# Mutating a nanobody against adenosylcobinamide kinase

The starting design is a nanobody modelled against adenosylcobinamide kinase from Eubacteriales. It sits with both its framework and its binding loops (CDRs) touching the target.

Target sequence: MILIIGGAYCGKENFAREYFSVHPVDCTPEEALNAPAILNLHEILWTILELGESTDAYIEQLIMQNPEAVILCDEIGMGVVPVDCLERLWREATGRACYELAKNAEKVIRVVCGIPVFLKD

Starting nanobody: QVQLQESGGGLVQPGGSLRLSCAASGSTSGISTMGWYRQVPGKERELVATIQSKGGKYFADSARGRFTISRGNAKNTVYLQMNNLKPEDTAVYYCWSLNKDYGYYGTWGQGTQVTVSS

The predicted pose of the binder on its target:
Amino acid sequence: MILIIGGAYCGKENFAREYFSVHPVDCTPEEALNAPAILNLHEILWTILELGESTDAYIEQLIMQNPEAVILCDEIGMGVVPVDCLERLWREATGRACYELAKNAEKVIRVVCGIPVFLKD
Amino acid sequence: QVQLQESGGGLVQPGGSLRLSCAASGSTSGISTMGWYRQVPGKERELVATIQSKGGKYFADSARGRFTISRGNAKNTVYLQMNNLKPEDTAVYYCWSLNKDYGYYGTWGQGTQVTVSS
């Protein structure tokens, strides 16, 4: 498993294509369980929360069912704390998800201004 | 190194079928996922379908319901059965494999042309 994090327009997708020769795809929660590379983990987690389901349980399933995935996730939670309750839950859920994924990943890369920083290698 | 060789492309009428084949050779023990991408000139490669070594399958929306994917007995060959082909399926089809032995990287075949035209 590979985890790639960074800001929404930081160059994560281009880095995955160039460095790993993989093309990440937009996935539904169900599709991500079998996809080779996942572009939109943060949006998947939003969808799970909108359905009233457990994001922690979903991440456990993803790790178990798709352990070889390359996963891209936007870093959520930079800046001002939102007033909307769902958005707060989303920030927290995304943080916990990346924490659990990082424990299971062989590599964790943060992309900053198109520059990769290897946090776990 | 892994080398990928595609075959089975060609010209077909709308509504027709083709079967693409890809054989992997070289250092194949680390291959986890195999599949197919396609490219139209001037556009980026897009995912069509993949199959994991454990049999888990992924299909792009454009392929779902029309295409099927399988691996051969030795798991070093992948097949794409394309049914009900449409003109928008015209592209170069690339075999792709993910190898985890050398730091998680994809490998591309040279591509095979599929043309859907009356």
């Amino acid at each position: 498993m590979i985890l790639i994090i960074g800001g929404a327009y930081c160059g994560k997708e281009n880095f995955a294509r160039e460095y790993f020769s993989v093309h990440p795809v937009d996935c539904t929660p169900e599709e991500a369980l079998n996809a080779p590379a996942i572009l939109n983990l943060h949006e998947i987690l939003w969808t799970i929360l909108e359905l009233g389901e457990s994001t922690d349980a979903y991440i456990e399933q993803l790790i178990m069912q798709n352990p070889e995935a390359v996963i891209l996730c936007d870093e959520i939670g930079m800046g001002v704390v939102p007033v909307d309750c769902l958005e707060r839950l989303w920030r927290e859920a995304t943080g916990r998800a990346c924490y659990e994924l990082a424990k299971n990943a062989e590599k964790v890369i943060r992309v900053v201004c198109g520059i990769p920083v290897f946090l776990k290698d | 190194q892994v080398q990928l060789q595609e075959s089975g492309g060609g010209l077909v009428q709308p509504g027709g079928s083709l079967r693409l084949s890809c054989a992997a050779s070289g250092s194949t023990s680390g291959i986890s996922t195999m599949g197919w991408y396609r490219q139209v000139p001037g556009k980026e490669r897009e995912l069509v379908a993949t199959i994991q070594s454990k049999g888990g399958k992924y299909f792009a929306d454009s392929a779902r319901g029309r295409f099927t994917i399988s691996r051969g007995n030795a798991k070093n060959t992948v097949y794409l059965q394309m049914n009900n082909l449409k003109p928008e399926d015209t592209a170069v089809y690339y075999c792709w494999s993910l190898n985890k032995d050398y730091g998680y990287y994809g490998t591309w075949g040279q591509g095979t042309q599929v043309t859907v035209s009356s």

Numbering runs sequentially along each chain and follows no antibody scheme. The binder's CDR2 lays Tyr58 across target Val25, Glu31, Asn34, Ala35 and Pro36. In CDR3, Trp96 rests on target Val22 and Pro36, while framework Tyr37 and Trp108 meet target His23.

All structures and effects on binding described here come from computation, and none was measured. Each round mutates the best binder so far, called the reference.

## Round 1: Ser32Thr + Trp96Tyr

What comes of the conservative pair Ser32Thr + Trp96Tyr? It scores below the reference, with no reliable pose. Binder Ser32 had hydrogen-bonded to target Glu68, and Trp96 to the backbone of target Ser21. Tyrosine may not reproduce the indole's combination of bonding and packing, though either mutation could be responsible.

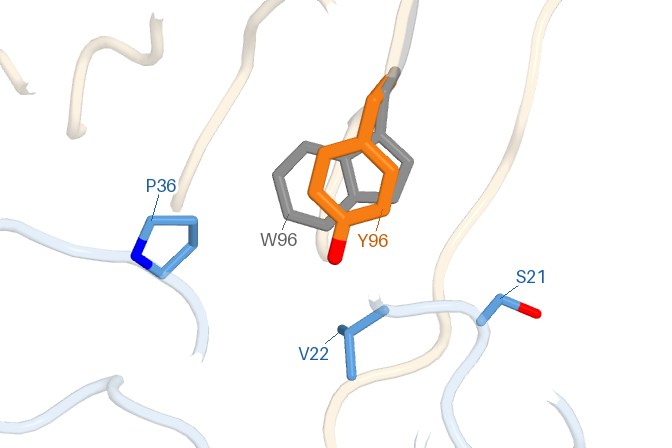
Trp96Tyr beside target Ser21, Val22 and Pro36, with the old side chain gray, the new one orange and target residues blue. The close-ups each come from a single predicted structure, whose polar contacts are dashed; the text counts only contacts that most of the models share.

## Round 2: Tyr105Leu + Gly106Ser

How does CDR3 take Tyr105Leu + Gly106Ser? The pair is predicted to be harmful. In the reference, Tyr105 only grazes target Phe20, while Gly106 forms a backbone hydrogen bond with it. The variant cannot be placed confidently, so the fate of that bond is unknown.

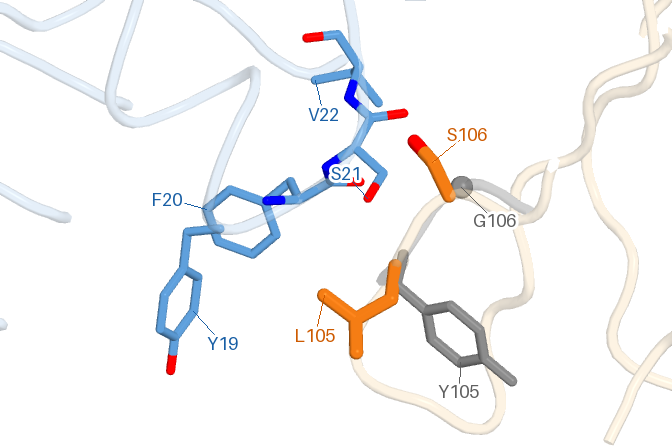
Tyr105Leu + Gly106Ser, laid onto the earlier pose, near target Tyr19, Phe20 and Ser21.

## Round 3: Tyr104Leu + Gly106Lys

Does Tyr104Leu + Gly106Lys suit the site? This variant is expected to be a weaker binder, and its placement is uncertain. It removes a ring that lay against target Ile2 and Glu68, and adds a long, positive side chain where the two backbones meet.

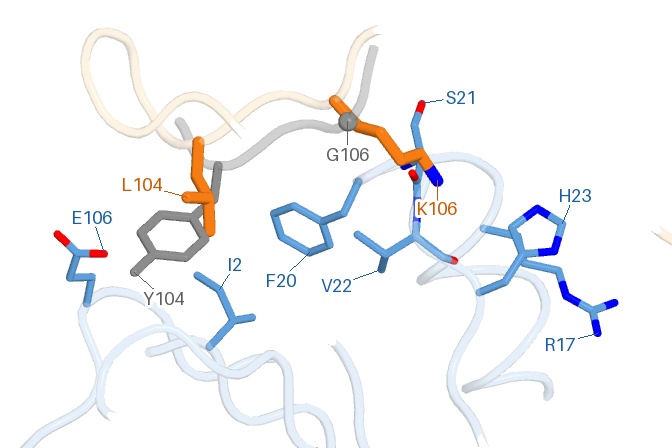
Tyr104Leu + Gly106Lys, laid onto the earlier pose, near target Ile2, Phe20 and Ser21.

## Round 4: Tyr104Leu + Gly106Ser

What if the second side chain is smaller, as in Tyr104Leu + Gly106Ser? This also scores below the reference, without a dependable pose. The same contacts are at stake, so lysine's size and charge cannot be the whole explanation for round 3.

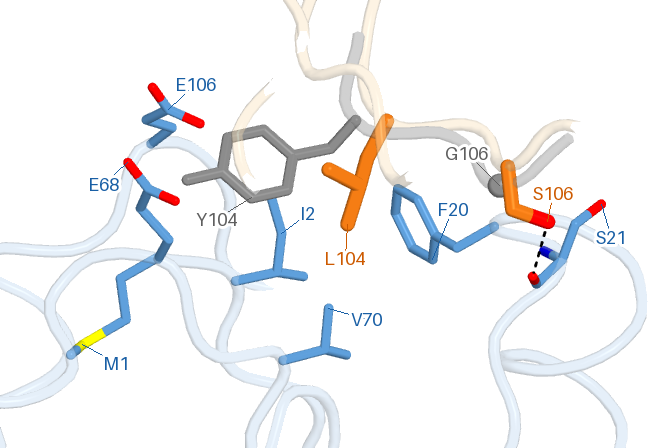
Tyr104Leu + Gly106Ser with target Ile2, Phe20 and Glu68.

## Round 5: Lys57Thr + Trp96Asn

How does Lys57Thr + Trp96Asn fare? It is predicted to be damaging, and no clear pose emerges. Binder Lys57 only brushed target Asn34, making Trp96 the likelier loss: a small, polar asparagine is poorly suited to covering target Val22 and Pro36.

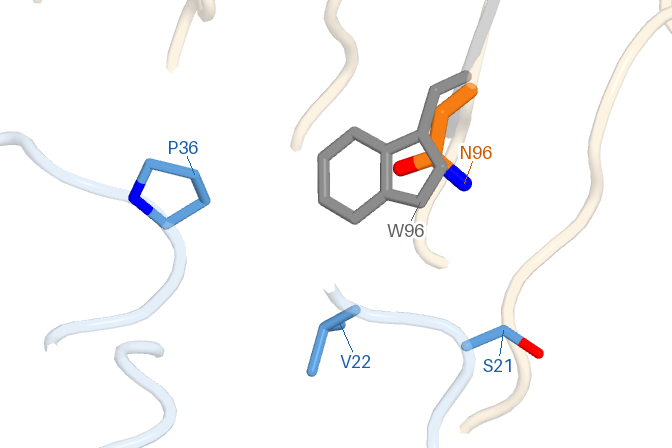
Trp96Asn, laid onto the earlier pose, beside target Ser21, Val22 and Pro36.

## Round 6: Tyr58Pro + Leu98Ile

What follows from Tyr58Pro + Leu98Ile? The variant scores below the reference and lacks a trustworthy pose. Binder Leu98 scarcely reached target Val22 and Glu68, whereas Tyr58 covered a broad patch. Proline removes that ring and constrains the backbone, which may be the greater disturbance.

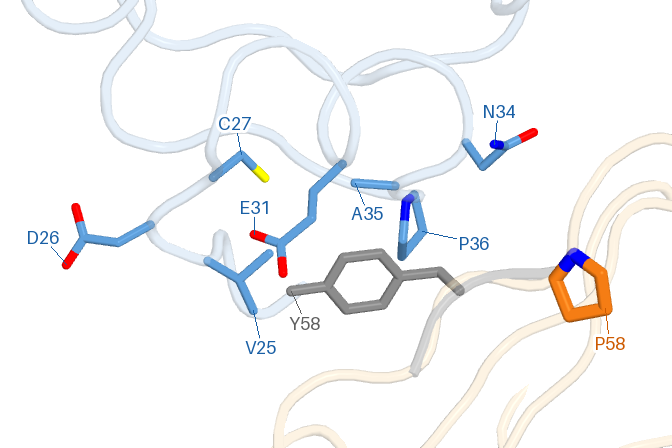
Tyr58Pro, laid onto the earlier pose, near target Val25, Glu31 and Pro36.

## Round 7: Thr50Asn + Tyr104Leu

Does Thr50Asn + Tyr104Leu make a difference? It is predicted to be harmful, leaving the pose in doubt. Binder Thr50 rested on target Pro36, a nonpolar ring that may prefer threonine's methyl group to an amide. The Tyr104 ring goes too, so the cause stays open.

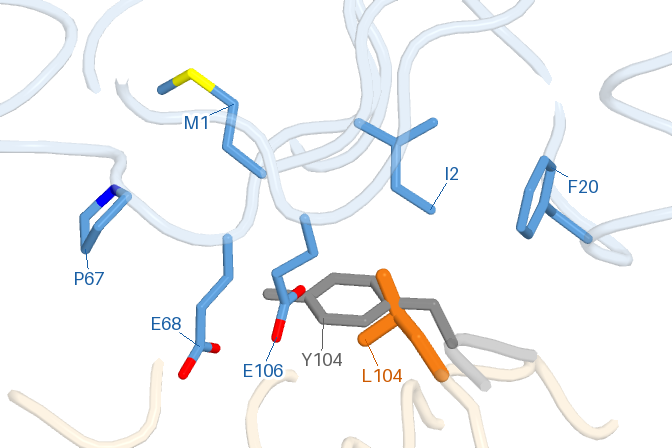
Tyr104Leu with target Ile2, Phe20 and Glu68.

## Round 8: Ser32Gly + Gly106Glu

What happens with Ser32Gly + Gly106Glu? The pair is predicted to be tolerated, scoring about level with the reference, and is not carried forward.

Binder position 32 loses its hydrogen bond to target Glu68, but neighbouring Thr33 bonds there instead. Binder Glu106 touches and hydrogen-bonds to target Ser21, replacing the backbone bond to Phe20, while binder Leu47 leaves target Val25. Gains and losses appear to cancel, and glycine is evidently not essential at 106.

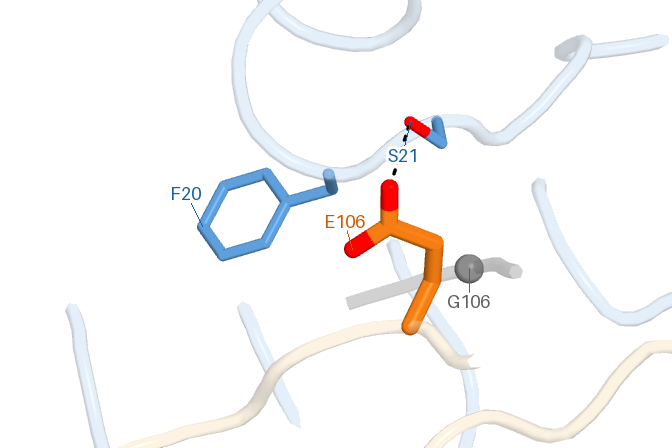
Gly106Glu beside target Phe20 and Ser21.

## Round 9: Asp101Ser + Gly103Asp

What does moving a negative charge along CDR3, through Asp101Ser + Gly103Asp, do? The variant scores far above the reference and takes its place.

Binder position 101 has no lasting contact before or after. Gly103 hardly reached target Lys107, but Asp103 lies against it and forms a salt bridge, a plausible source of the gain. Binder Tyr104 also gains a hydrogen bond to target Glu106 and Tyr105 meets target Tyr19, while Lys100 loses its salt bridge to target Glu68.

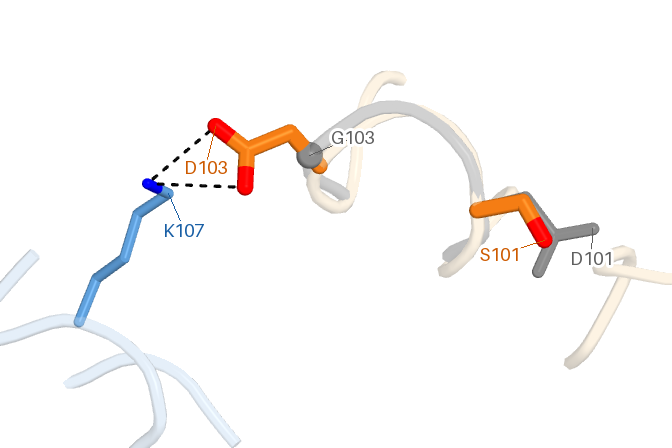
Asp101Ser + Gly103Asp with target Lys107.

## Round 10: Lys54Asn + Leu98Trp

How does the new reference respond to Lys54Asn + Leu98Trp? The pair is predicted to be advantageous, and both mutations are carried forward.

Where leucine made only glancing contact, binder Trp98 settles against target Ile2, Phe20, Val22 and Val70. Covering this hydrophobic patch probably outweighs the hydrogen bond that Lys54 made to the backbone of target Met64; Asn54 merely skims target Gln65.

Elsewhere, binder Tyr37 and Gln52 gain hydrogen bonds to the target backbone at His23 and Asn34, and Lys100 regains target Glu68. Binder Asp103 and Tyr105 lose some packing.

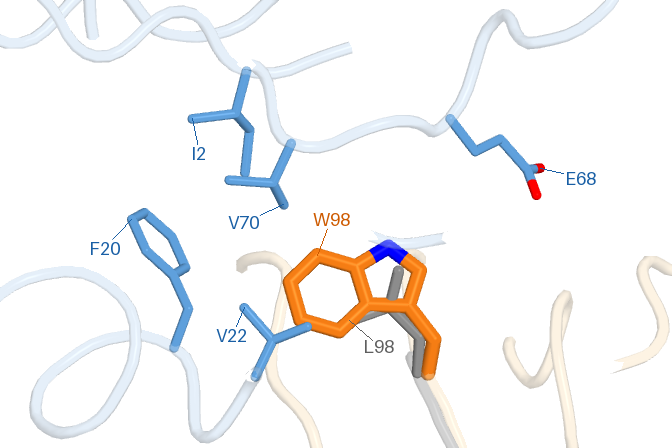
Leu98Trp among target Ile2, Phe20, Val22, Glu68 and Val70.

## Round 11: Tyr58Leu + Trp96Leu

Can leucines stand in for rings in Tyr58Leu + Trp96Leu? The variant is expected to be a much weaker binder, with no convincing pose. Both rings bordered target Pro36. Leucine is hydrophobic but offers neither their flat surface nor the hydrogen bond to target Ser21.

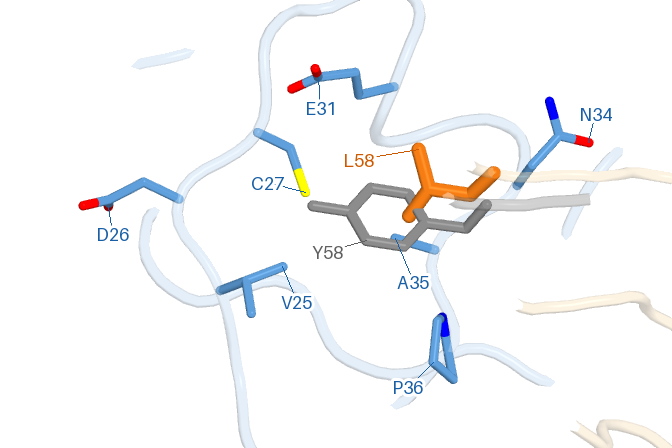
Tyr58Leu with target Val25, Glu31, Asn34 and Pro36.

## Round 12: Gly56Asp + Tyr58Asn

What of a more polar CDR2, with Gly56Asp + Tyr58Asn? It scores far below the reference, and its position is unresolved. Binder Gly56 lightly touched target Asn34, so aspartate may crowd that edge, while asparagine probably cannot span the patch under Tyr58.

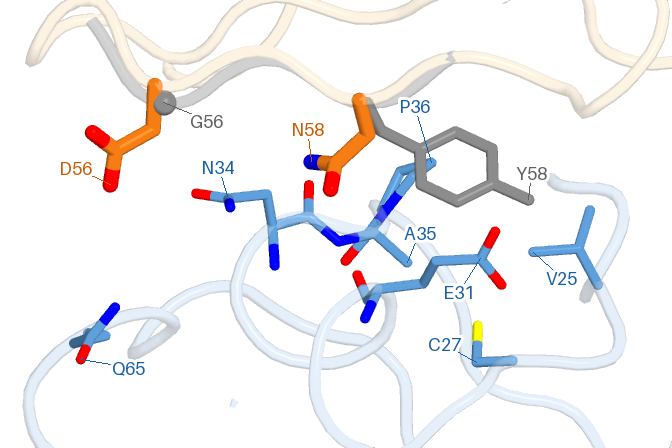
Gly56Asp + Tyr58Asn, laid onto the earlier pose, near target Val25, Asn34 and Pro36.

## Round 13: Gln52Pro + Gly56Ser

How does the same loop handle Gln52Pro + Gly56Ser? The pair is predicted to be very damaging and yields no reliable complex. Binder Gln52 hydrogen-bonded to target Asn66 and the backbone of Asn34. Proline's side chain can do neither, although the added serine may also contribute.

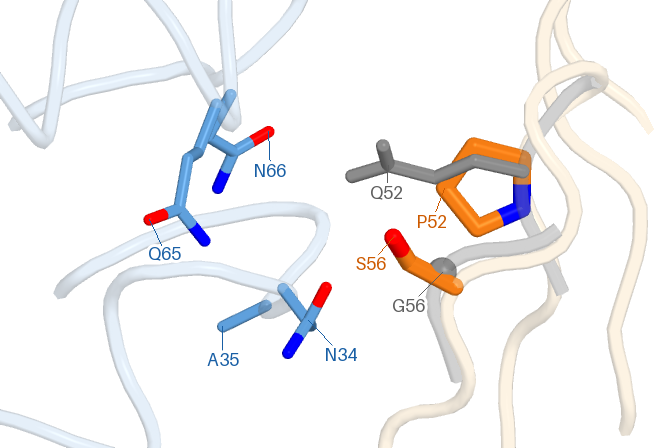
Gln52Pro + Gly56Ser, laid onto the earlier pose, near target Asn34 and Asn66.

## Round 14: Asp103Glu + Tyr104Glu

What do the adjacent glutamates of Asp103Glu + Tyr104Glu bring? They are predicted to be helpful, and this variant becomes the reference.

Binder Glu103 keeps the salt bridge to target Lys107, though it approaches the like-charged target Asp121. Glu104 holds no steady contact, giving up tyrosine's packing against target Ile2, Phe20 and Glu106.

These direct contacts do not explain the gain, which may come from the neighbours: binder Lys100 now lies against target Glu106 in a salt bridge, and Tyr105 reaches target Ile2.

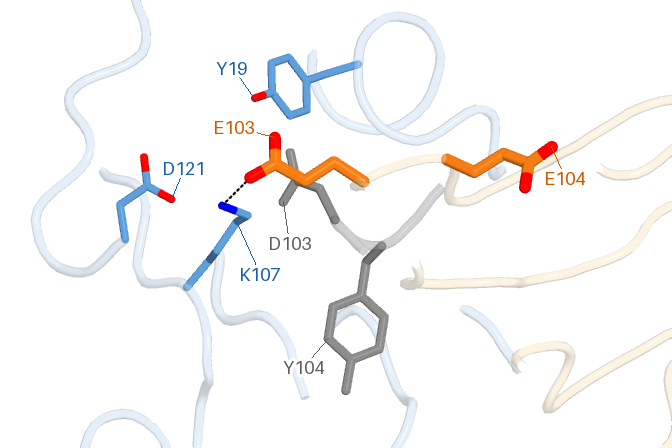
Asp103Glu + Tyr104Glu, with the old binder laid onto the new pose, near target Tyr19, Lys107 and Asp121.

## Round 15: Tyr58Met + Trp98Phe

Where does Tyr58Met + Trp98Phe land? It scores far below the reference, with an uncertain pose. Both replacements are hydrophobic, but flexible methionine lacks the ring that covered target Val25 and Pro36, and phenylalanine may fill less of the patch around target Phe20 and Val70.

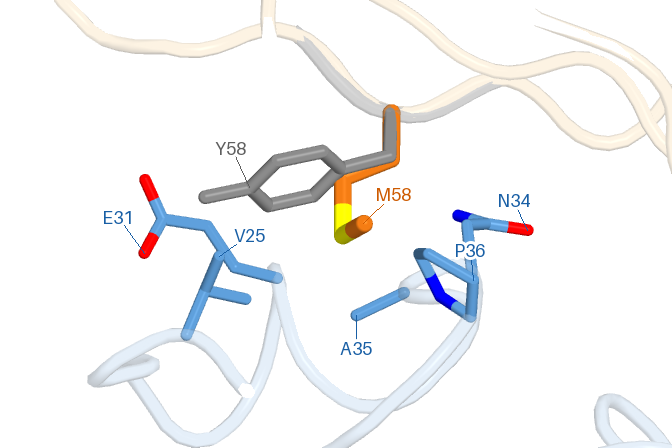
Tyr58Met, laid onto the earlier pose, near target Val25, Ala35 and Pro36.

## Round 16: Tyr58Phe + Trp98Leu

What is the effect of Tyr58Phe + Trp98Leu? The variant is expected to be a far weaker binder. Its Phe58 keeps tyrosine's packing partners and adds target Cys27, but Leu98 again just grazes target Val22 and Glu68.

Binder Glu103 also loses its salt bridge to target Lys107, Gln52 its bond to target Asn34, and Lys100 its packing against target Glu106. The contacts point toward the missing tryptophan, without excluding a role for tyrosine's hydroxyl.

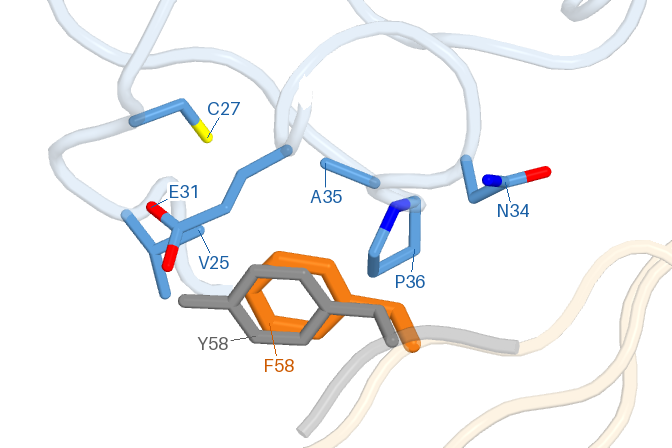
Tyr58Phe with target Val25, Cys27, Glu31 and Pro36.

## Round 17: Tyr58Leu + Gly106Ser

How do Tyr58Leu + Gly106Ser behave together? They are predicted to be very harmful, and no firm pose results. Binder Tyr58's broad packing and Gly106's bond to target Phe20 are both at risk. Each mutation has appeared in another unfavourable pair, but neither alone.

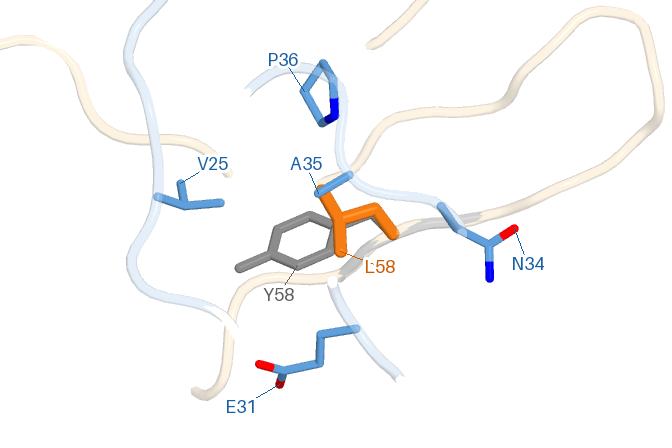
Tyr58Leu, laid onto the earlier pose, near target Val25, Asn34 and Pro36.

## Round 18: Lys57His + Tyr58Ile

Does Lys57His + Tyr58Ile fit CDR2? It scores far below the reference and cannot be positioned reliably. Binder Lys57 had little contact with target Asn34, so suspicion falls on isoleucine, whose branched shape poorly mimics a flat ring.

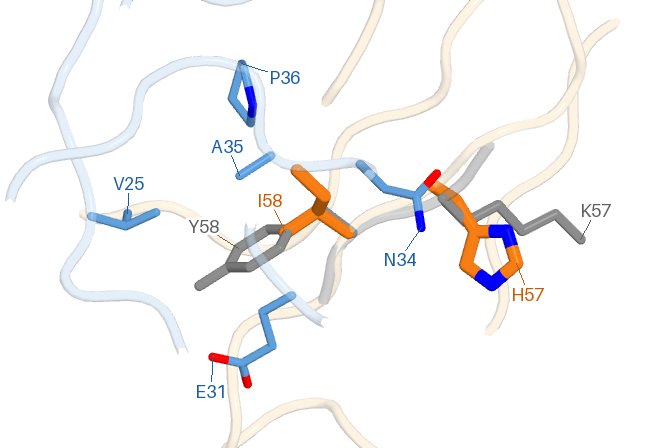
Lys57His + Tyr58Ile, laid onto the earlier pose, near target Glu31, Asn34 and Pro36.

## Round 19: Tyr58Gln + Tyr105Phe

What results from Tyr58Gln + Tyr105Phe? The pair is predicted to be strongly damaging, with no dependable pose. Binder Tyr105 lay against target Ile2, Phe20 and Lys107, and phenylalanine preserves its ring. Glutamine removes the ring at 58, making it the likelier cause.

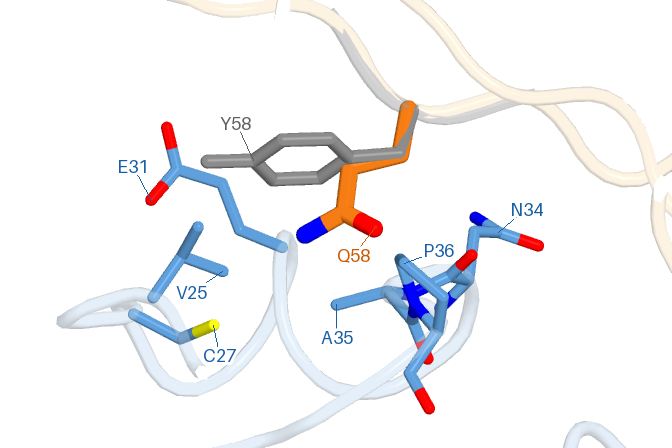
Tyr58Gln, laid onto the earlier pose, near target Val25, Glu31 and Pro36.

## The final design

The best design comes from round 14 and scores far above the start, with a confidently predicted interface. It carries Lys54Asn + Leu98Trp + Asp101Ser + Gly103Glu + Tyr104Glu.

Final nanobody: QVQLQESGGGLVQPGGSLRLSCAASGSTSGISTMGWYRQVPGKERELVATIQSNGGKYFADSARGRFTISRGNAKNTVYLQMNNLKPEDTAVYYCWSWNKSYEEYGTWGQGTQVTVSS

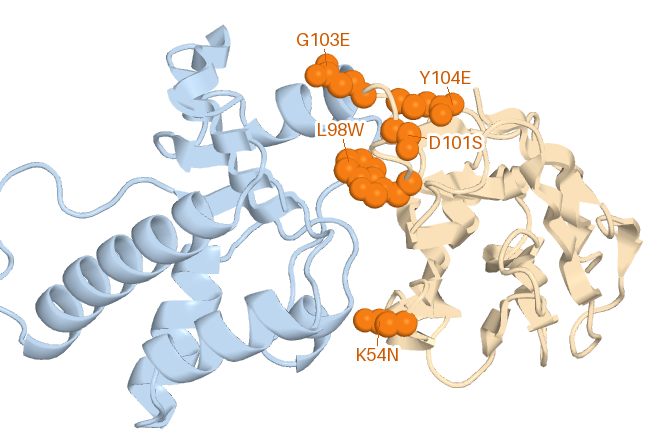
The whole final complex, with the target pale blue, the binder pale orange and side chains that differ from the start as orange spheres.

## What this target wants from a binder

The predictions favor large aromatic side chains at the core: binder Tyr58 over target Val25 and Pro36, Trp96 on target Val22 and Pro36, and Trp98 on target Ile2, Phe20, Val22 and Val70. Because mutations came in pairs, these individual roles are inferences.

Around that core, they favor an acidic residue at binder position 103 facing target Lys107, Lys100 beside target Glu68 and Glu106, and Gln52's amide bonding to target Asn34 and Asn66. The framework's contacts with target His23, Arg17 and Glu31 persist but go untested. Binder position 104 can give up its ring for glutamate, and 106 can accept glutamate, at least in the pairings seen.

The changes to avoid, on these predictions, are proline at binder position 52 or 58 and smaller side chains at 58, 96 or 98, even hydrophobic ones.